Biochemist: The target is a sensor histidine kinase from Chryseobacterium: MNISMREMLWSLNAGNDTLGSFIDYAILYTTNFLKKTKIMVYSESEDIIAETPISTEMRRNLFLCLKEAVNNVYKHSHADTLNLSFLQEKNCFSMKISDNGTGIPDDQKEGNGLRNMRRRMNELSGEFSIIQENHGTSLLFSIVL
The starting minibinder is: MTERGRAILEEAEAKAEAFLADHGYEEDPDDPEYRFRLMLERRVNLARRLFAAGKVKRVPLNVDENADPEEEHAELLELLER

The two are predicted to dock like this:
């Protein structure tokens, strides 16, 4: 069984229906995906209650957003850091993926990847925000648990 | 490293091994991919303790799968022992 099949089995396994399991696998995926690059990967967590249940739909859509966001950072080889930030405030969970690379060009429309991430967050009745800063881009994903 | 730090690392190792087994990663110390996942999961378990204790804001996740775990995680272990 290859790594892709293990990732698929993880996404379908009901035993992994907690924030803690999602965060652990998000970190494993991201760090493994970027391990042969020069990108330094960091994690931040605040107030996470690891045993908090999440639905299979939430888990799947958040992970697919993570995969797309990480792929975007990889494609922009100018970044040398990526931060994975996880925050829980009562019934709200937020995942933020930040890089220090070049931002989204001013003259570029929202691409298929950003549109797909927005659609997935809309399906969860959550929020998707793109935050441009002086030295990087952050994608913020927020849901009500 | 103190005896307390060694015990903390041993617990993190046990949790890391359990996590990998639960997710279908067959133990293979000679496989660099297995060593990478194990070293990373040790780091994740130590980081979770530090976040819960409020001792750090962020933790680096790049790990050397071929390093000695005590050396690779020394900074985190030192913070946990304070």

Structural biologist: Every structure and outcome here is a computer prediction, with no experimental measurement behind it.

Biochemist: Are arginine in place of the binder's Val59 and phenylalanine in place of its Leu61 harmful or helpful?

Structural biologist: Very harmful, as predicted. These loop residues make backbone hydrogen bonds with target Ser43 and Val41 on a strand, and Leu61 also rests against target Ile27. The candidate has no reliable docked structure, so crowding by the larger side chains is only a guess.

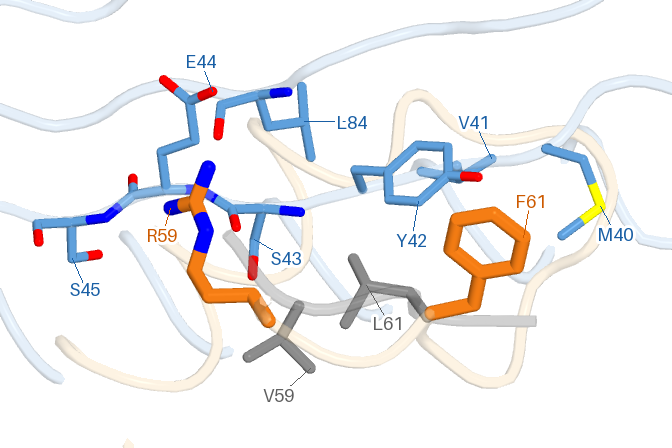
Arginine in place of Val59 and phenylalanine in place of Leu61, overlaid on the parent's pose near target Val41 and Ser43, with old side chains gray, new ones orange and target residues blue. Here and below, any dashes link polar atoms that lie close in one sampled model; the discussion ignores those that don't recur across predictions.

Biochemist: Would tyrosine in place of Phe36 and histidine in place of Arg48 help or hurt?

Structural biologist: Hurt, in the model. Phe36 lies across target Thr31, Asn32 and Lys35. Tyrosine keeps Lys35 and hydrogen-bonds to Thr31's backbone, but loses Asn32. Histidine reduces a salt bridge with target Asp24 to a hydrogen bond, probably a poorer match for that negative charge.

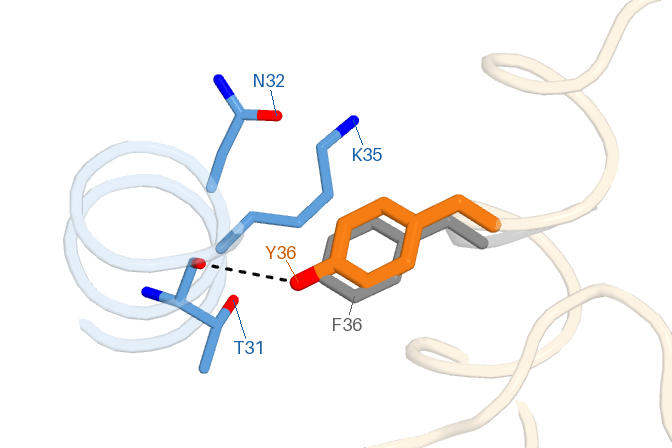
Tyrosine in place of Phe36, beside target Thr31, Asn32 and Lys35.

Biochemist: Tighter or looser binding with leucine in place of Phe36 and asparagine in place of Arg48?

Structural biologist: Predicted to be much looser. Leucine retains only target Lys35, and the short, neutral asparagine hardly reaches target Asp24. Hydrogen bonds gained elsewhere apparently cannot compensate.

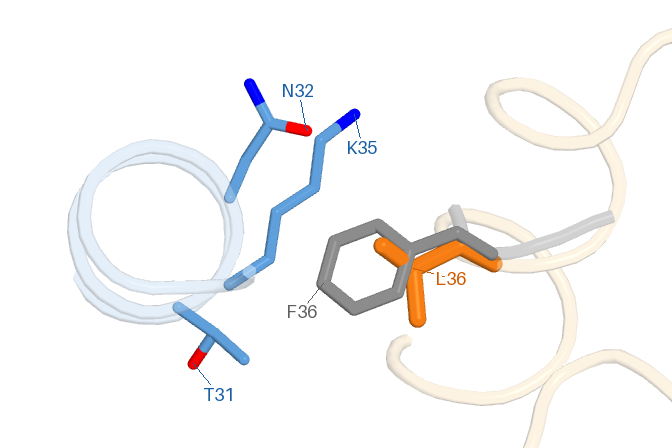
Leucine in place of Phe36, beside target Thr31, Asn32 and Lys35.

Biochemist: Quick check on methionine in place of Lys57 and valine in place of Leu61: gain, loss, or wash?

Structural biologist: A large predicted loss. Lys57 only grazes the target, whereas Leu61 sits against target Ile27, Val41, Tyr42 and Ser43. Valine may be too short there, but the complex is too uncertain to tell.

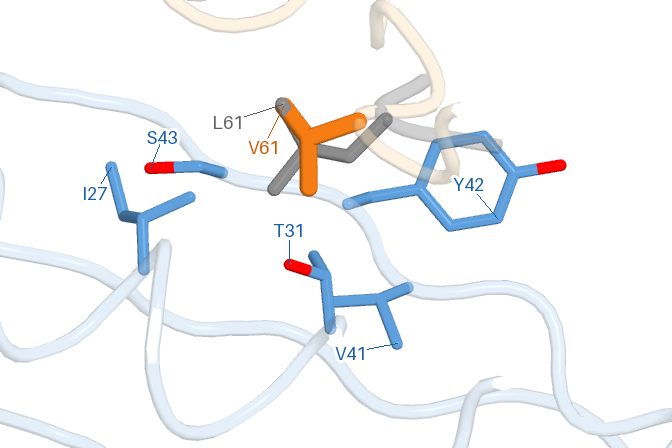
Valine in place of Leu61, near target Ile27 and Val41.

Biochemist: How do phenylalanine in place of His23 and methionine in place of Phe51 affect the favourability of binding?

Structural biologist: It goes down in the prediction. The new phenylalanine keeps target Trp10 and adds target Arg6 and Tyr25. Methionine, however, gives up Phe51's packing against target Glu44 and Ser45, which may outweigh those additions.

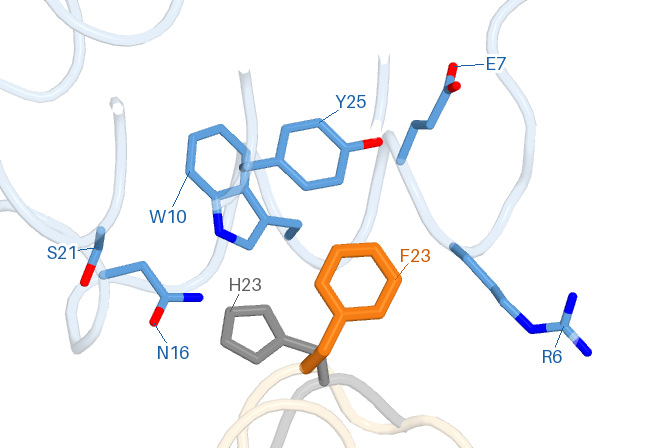
Phenylalanine in place of His23, near target Arg6, Trp10 and Tyr25.

Biochemist: Suppose someone put lysine in place of Arg37 and alanine in place of Val59. An upgrade?

Structural biologist: No, a steep predicted downgrade. In the parent sequence, Arg37 leans on target Leu28 and Val59 pairs with target Ser43. Alanine may favour that extended backbone less, though no dependable binding mode emerges to check.

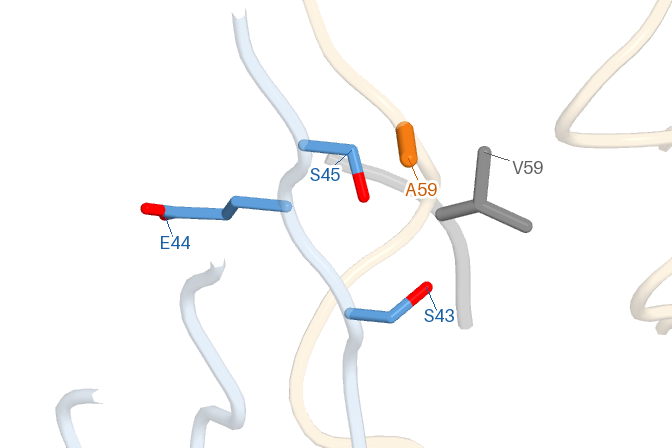
Alanine in place of Val59, overlaid on the parent's pose near target Ser43.

Biochemist: Are threonine in place of Val59 and methionine in place of Asn62 harmful or helpful?

Structural biologist: Predicted to be very harmful. Asn62 hydrogen-bonds to the backbone of target Ile39 and Val41, a job methionine's side chain is unsuited to. The candidate's placement is uncertain, and either mutation could be responsible.

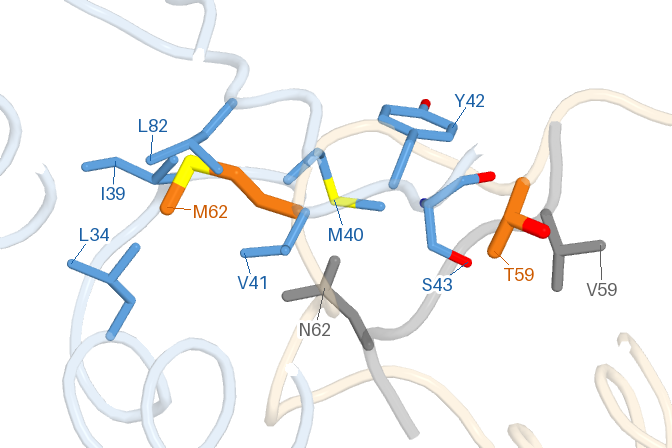
Threonine in place of Val59 and methionine in place of Asn62, overlaid on the parent's pose near target Ile39, Val41 and Ser43.

Biochemist: Would proline in place of Leu40 and glycine in place of Lys57 help or hurt?

Structural biologist: Hurt badly, by the prediction, which finds no convincing arrangement. Leu40 meets target Leu28 and Thr31 from the binder's second helix. Proline could disrupt that helix, while glycine could slacken the following loop.

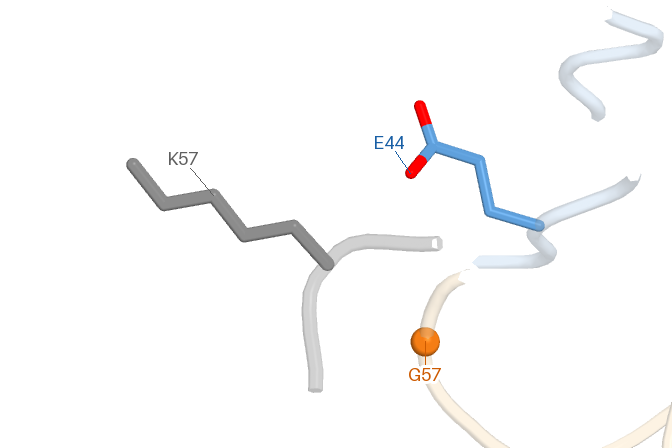
Glycine in place of Lys57, near target Glu44.

Biochemist: Tighter or looser with tryptophan in place of Phe19 and proline in place of Gly24?

Structural biologist: Far looser, as modelled. Phe19, in the first helix, touches target Asp24, and Gly24's backbone hydrogen-bonds to target Arg6. Extra bulk or a stiffened loop might disturb this, but the new contacts cannot be trusted.

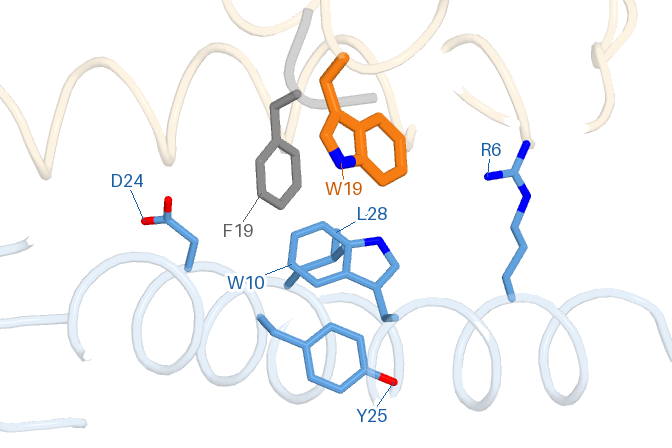
Tryptophan in place of Phe19, near target Asp24 and Tyr25.

Biochemist: Methionine in place of Leu61 and glutamate in place of Leu79: gain, loss, or wash?

Structural biologist: A predicted gain, so this becomes the parent sequence. Methionine preserves leucine's contacts, including the backbone bond to target Val41. Position 79, in the third helix, has no lasting target contact either way. Contacts come and go elsewhere without clearly explaining the gain.

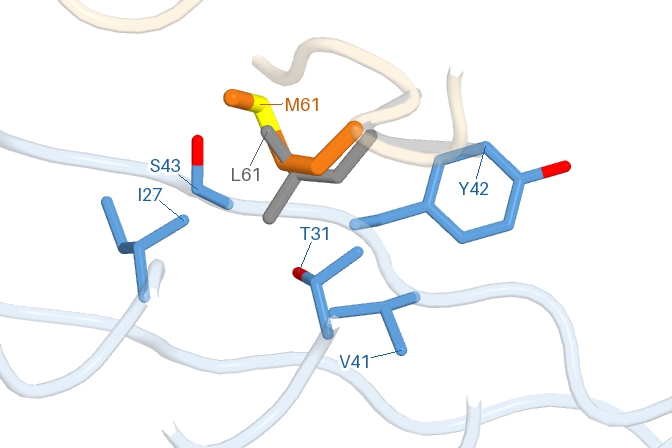
Methionine in place of Leu61, near target Ile27, Val41 and Ser43.

Biochemist: What happens to the favourability of binding with tryptophan in place of both Val44 and Asn62?

Structural biologist: It falls sharply in the model. Trp44 reaches beyond valine's partners, target Asp24 and Ile27, to Ile23 and Ser43, but binder Met61 loses Ile27. Trp62 forfeits the hydrogen bond to target Val41. The large rings may displace more useful interactions than they add.

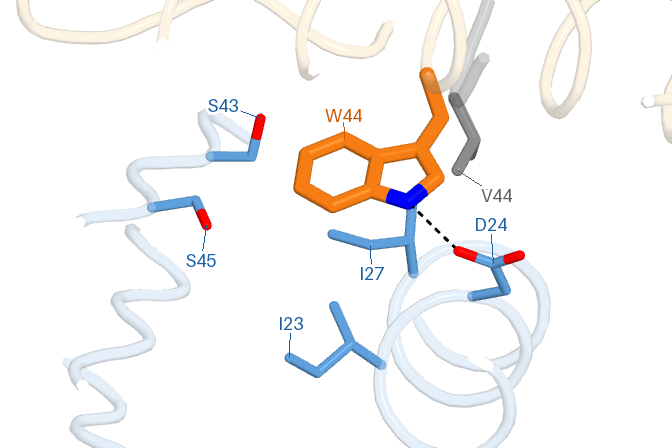
Tryptophan in place of Val44, near target Ile23, Asp24 and Ile27.

Biochemist: Would leucine in place of Ala18 and isoleucine in place of Glu41 be an upgrade?

Structural biologist: Yes, a predicted upgrade, and both are carried forward. Glu41, in the second helix, holds a negative charge near target Asp24. Isoleucine removes that likely repulsion and settles against target Leu28. Position 18 makes no consistent contact, though it could contribute indirectly.

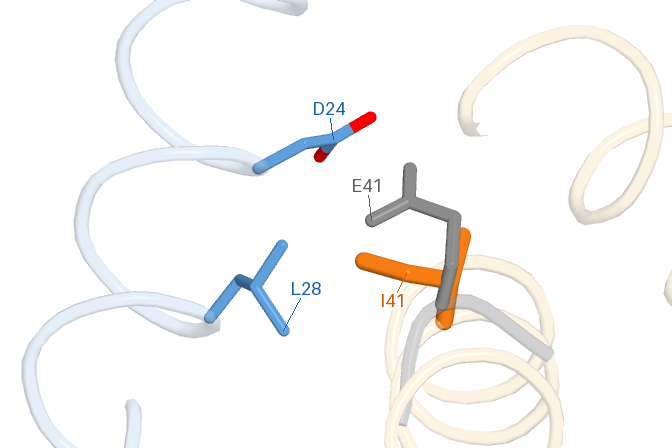
Isoleucine in place of Glu41, beside target Asp24 and Leu28.

Biochemist: Are valine in place of Leu40 and phenylalanine in place of Asn45 harmful or helpful?

Structural biologist: Helpful in the prediction, and both join the parent sequence. Valine keeps target Leu28 but loses Thr31, and phenylalanine merely brushes target Asp24. Binder Asn62 regains a hydrogen bond to target Ile39, but the local contacts offer little explanation.

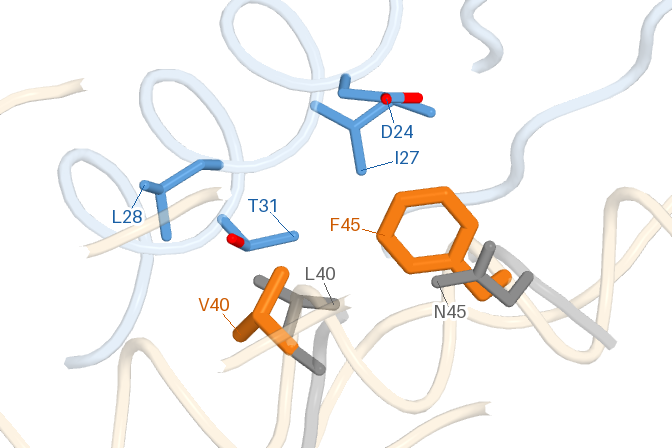
Valine in place of Leu40 and phenylalanine in place of Asn45, near target Asp24, Leu28 and Thr31.

Biochemist: Would threonine in place of Ile41 and isoleucine in place of Val59 help or hurt?

Structural biologist: Neither, really, as computed, so the parent sequence stays. Threonine gives up most of the packing with target Asp24 and Leu28 but remains uncharged, which may matter more. Ile59, branched like valine, keeps the backbone bond to target Ser43.

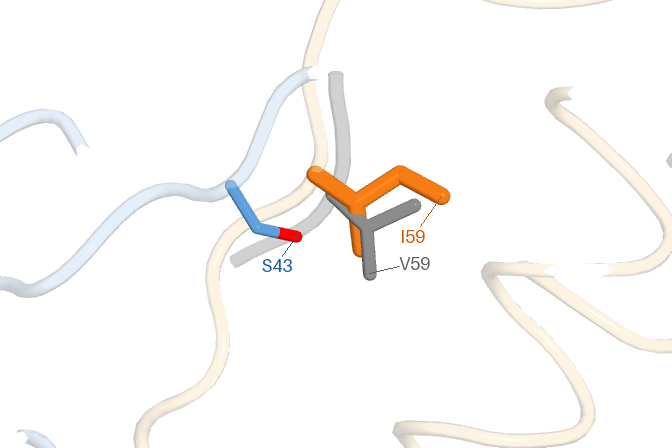
Isoleucine in place of Val59, beside target Ser43.

Biochemist: Tighter or looser with aspartate in place of Glu26 and leucine in place of Val44?

Structural biologist: Looser, the model predicts. Loop position 26 has no persistent target contact, and leucine meets target Asp24 and Ile27 just as valine does. The contacts leave this loss unexplained.

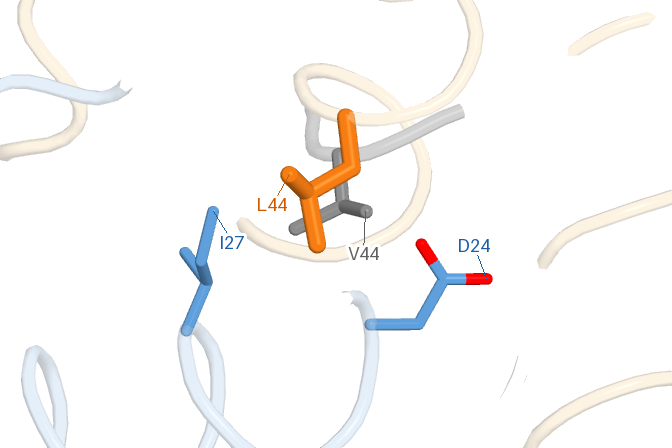
Leucine in place of Val44, beside target Asp24 and Ile27.

Biochemist: Quick check on alanine in place of Leu18 and methionine in place of Ile41: gain, loss, or wash?

Structural biologist: A predicted wash, and neither is kept. Methionine covers target Asp24 and Leu28 as isoleucine does. Restoring Ala18 has no evident cost, suggesting that the earlier gain comes mainly from replacing Glu41.

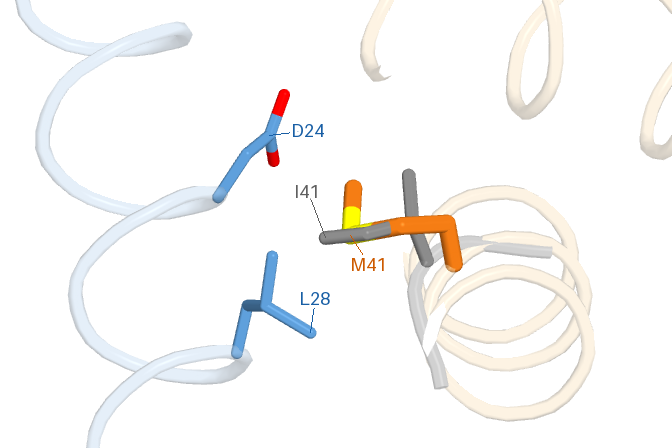
Methionine in place of Ile41, beside target Asp24 and Leu28.

Biochemist: How do isoleucine in place of Leu20 and glutamate in place of Asp22 affect the favourability of binding?

Structural biologist: It is essentially unaffected in the prediction, so the parent sequence stands. In the first helix, position 20 loses a faint contact with target Leu28 and position 22 gains one with target Asn13. Both look peripheral.

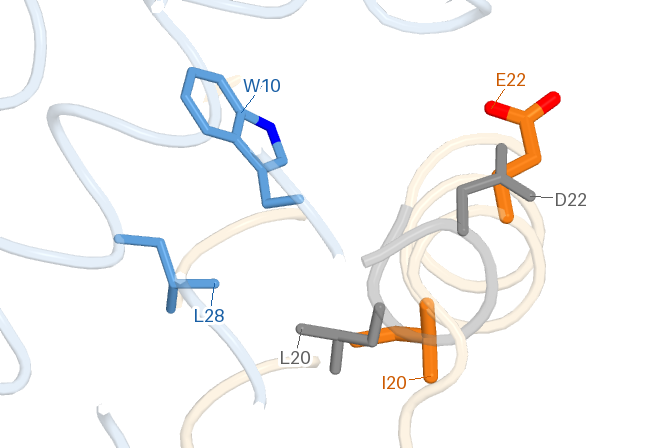
Isoleucine in place of Leu20 and glutamate in place of Asp22, with target Trp10 and Leu28.

Biochemist: Suppose someone put aspartate in place of Glu26 and alanine in place of Pro60. An upgrade?

Structural biologist: No, more of a wash as modelled, and neither is adopted. Alanine still rests against target Tyr42. Since Asp26 is tolerated here, Leu44 is the likelier cause of the loss when those two mutations are paired.

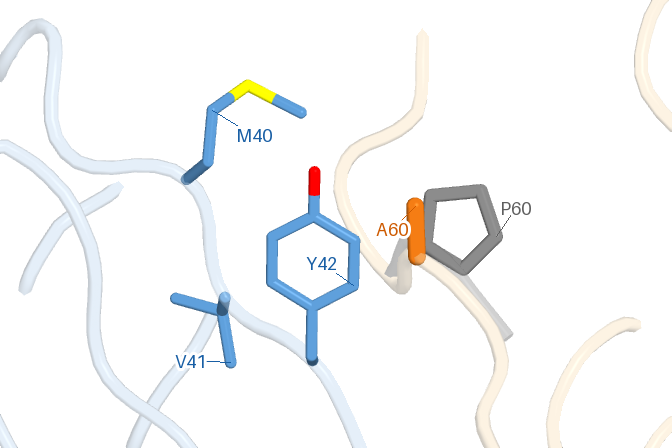
Alanine in place of Pro60, near target Met40, Val41 and Tyr42.

Biochemist: Which design is best overall?

Structural biologist: The one carrying Leu18, Val40, Ile41, Phe45, Met61 and Glu79. It has a confidently modelled interface and is predicted to bind far better than the start: MTERGRAILEEAEAKAELFLADHGYEEDPDDPEYRFRLMVIRRVFLARRLFAAGKVKRVPMNVDENADPEEEHAELLEELER

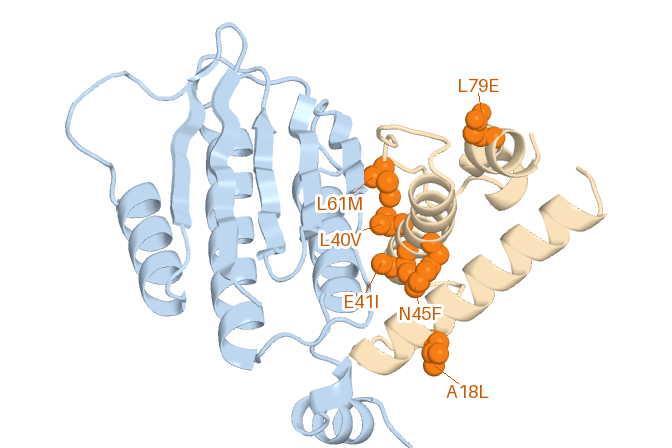
The final complex, with the target pale blue, the binder pale orange and the mutated side chains as orange spheres.

Biochemist: So what does this target want from a binder?

Structural biologist: The predictions favour holding both its helix and the neighbouring strand, although paired mutations make individual preferences tentative. Against the target helix, they favour binder Phe36 across Thr31, Asn32 and Lys35, and compact valines at binder positions 40 and 44 against Leu28 and Ile27. Near target Asp24, they favour the binder's positive Arg48 and an uncharged residue at 41. Along the strand, they favour binder Phe51, valine or isoleucine at 59 with backbone pairing intact, hydrophobic methionine at 61, and hydrogen-bonding Asn62. They argue against an acid at 41, larger side chains at 44, losing the polar group at 62, and probably proline at 24 or 40.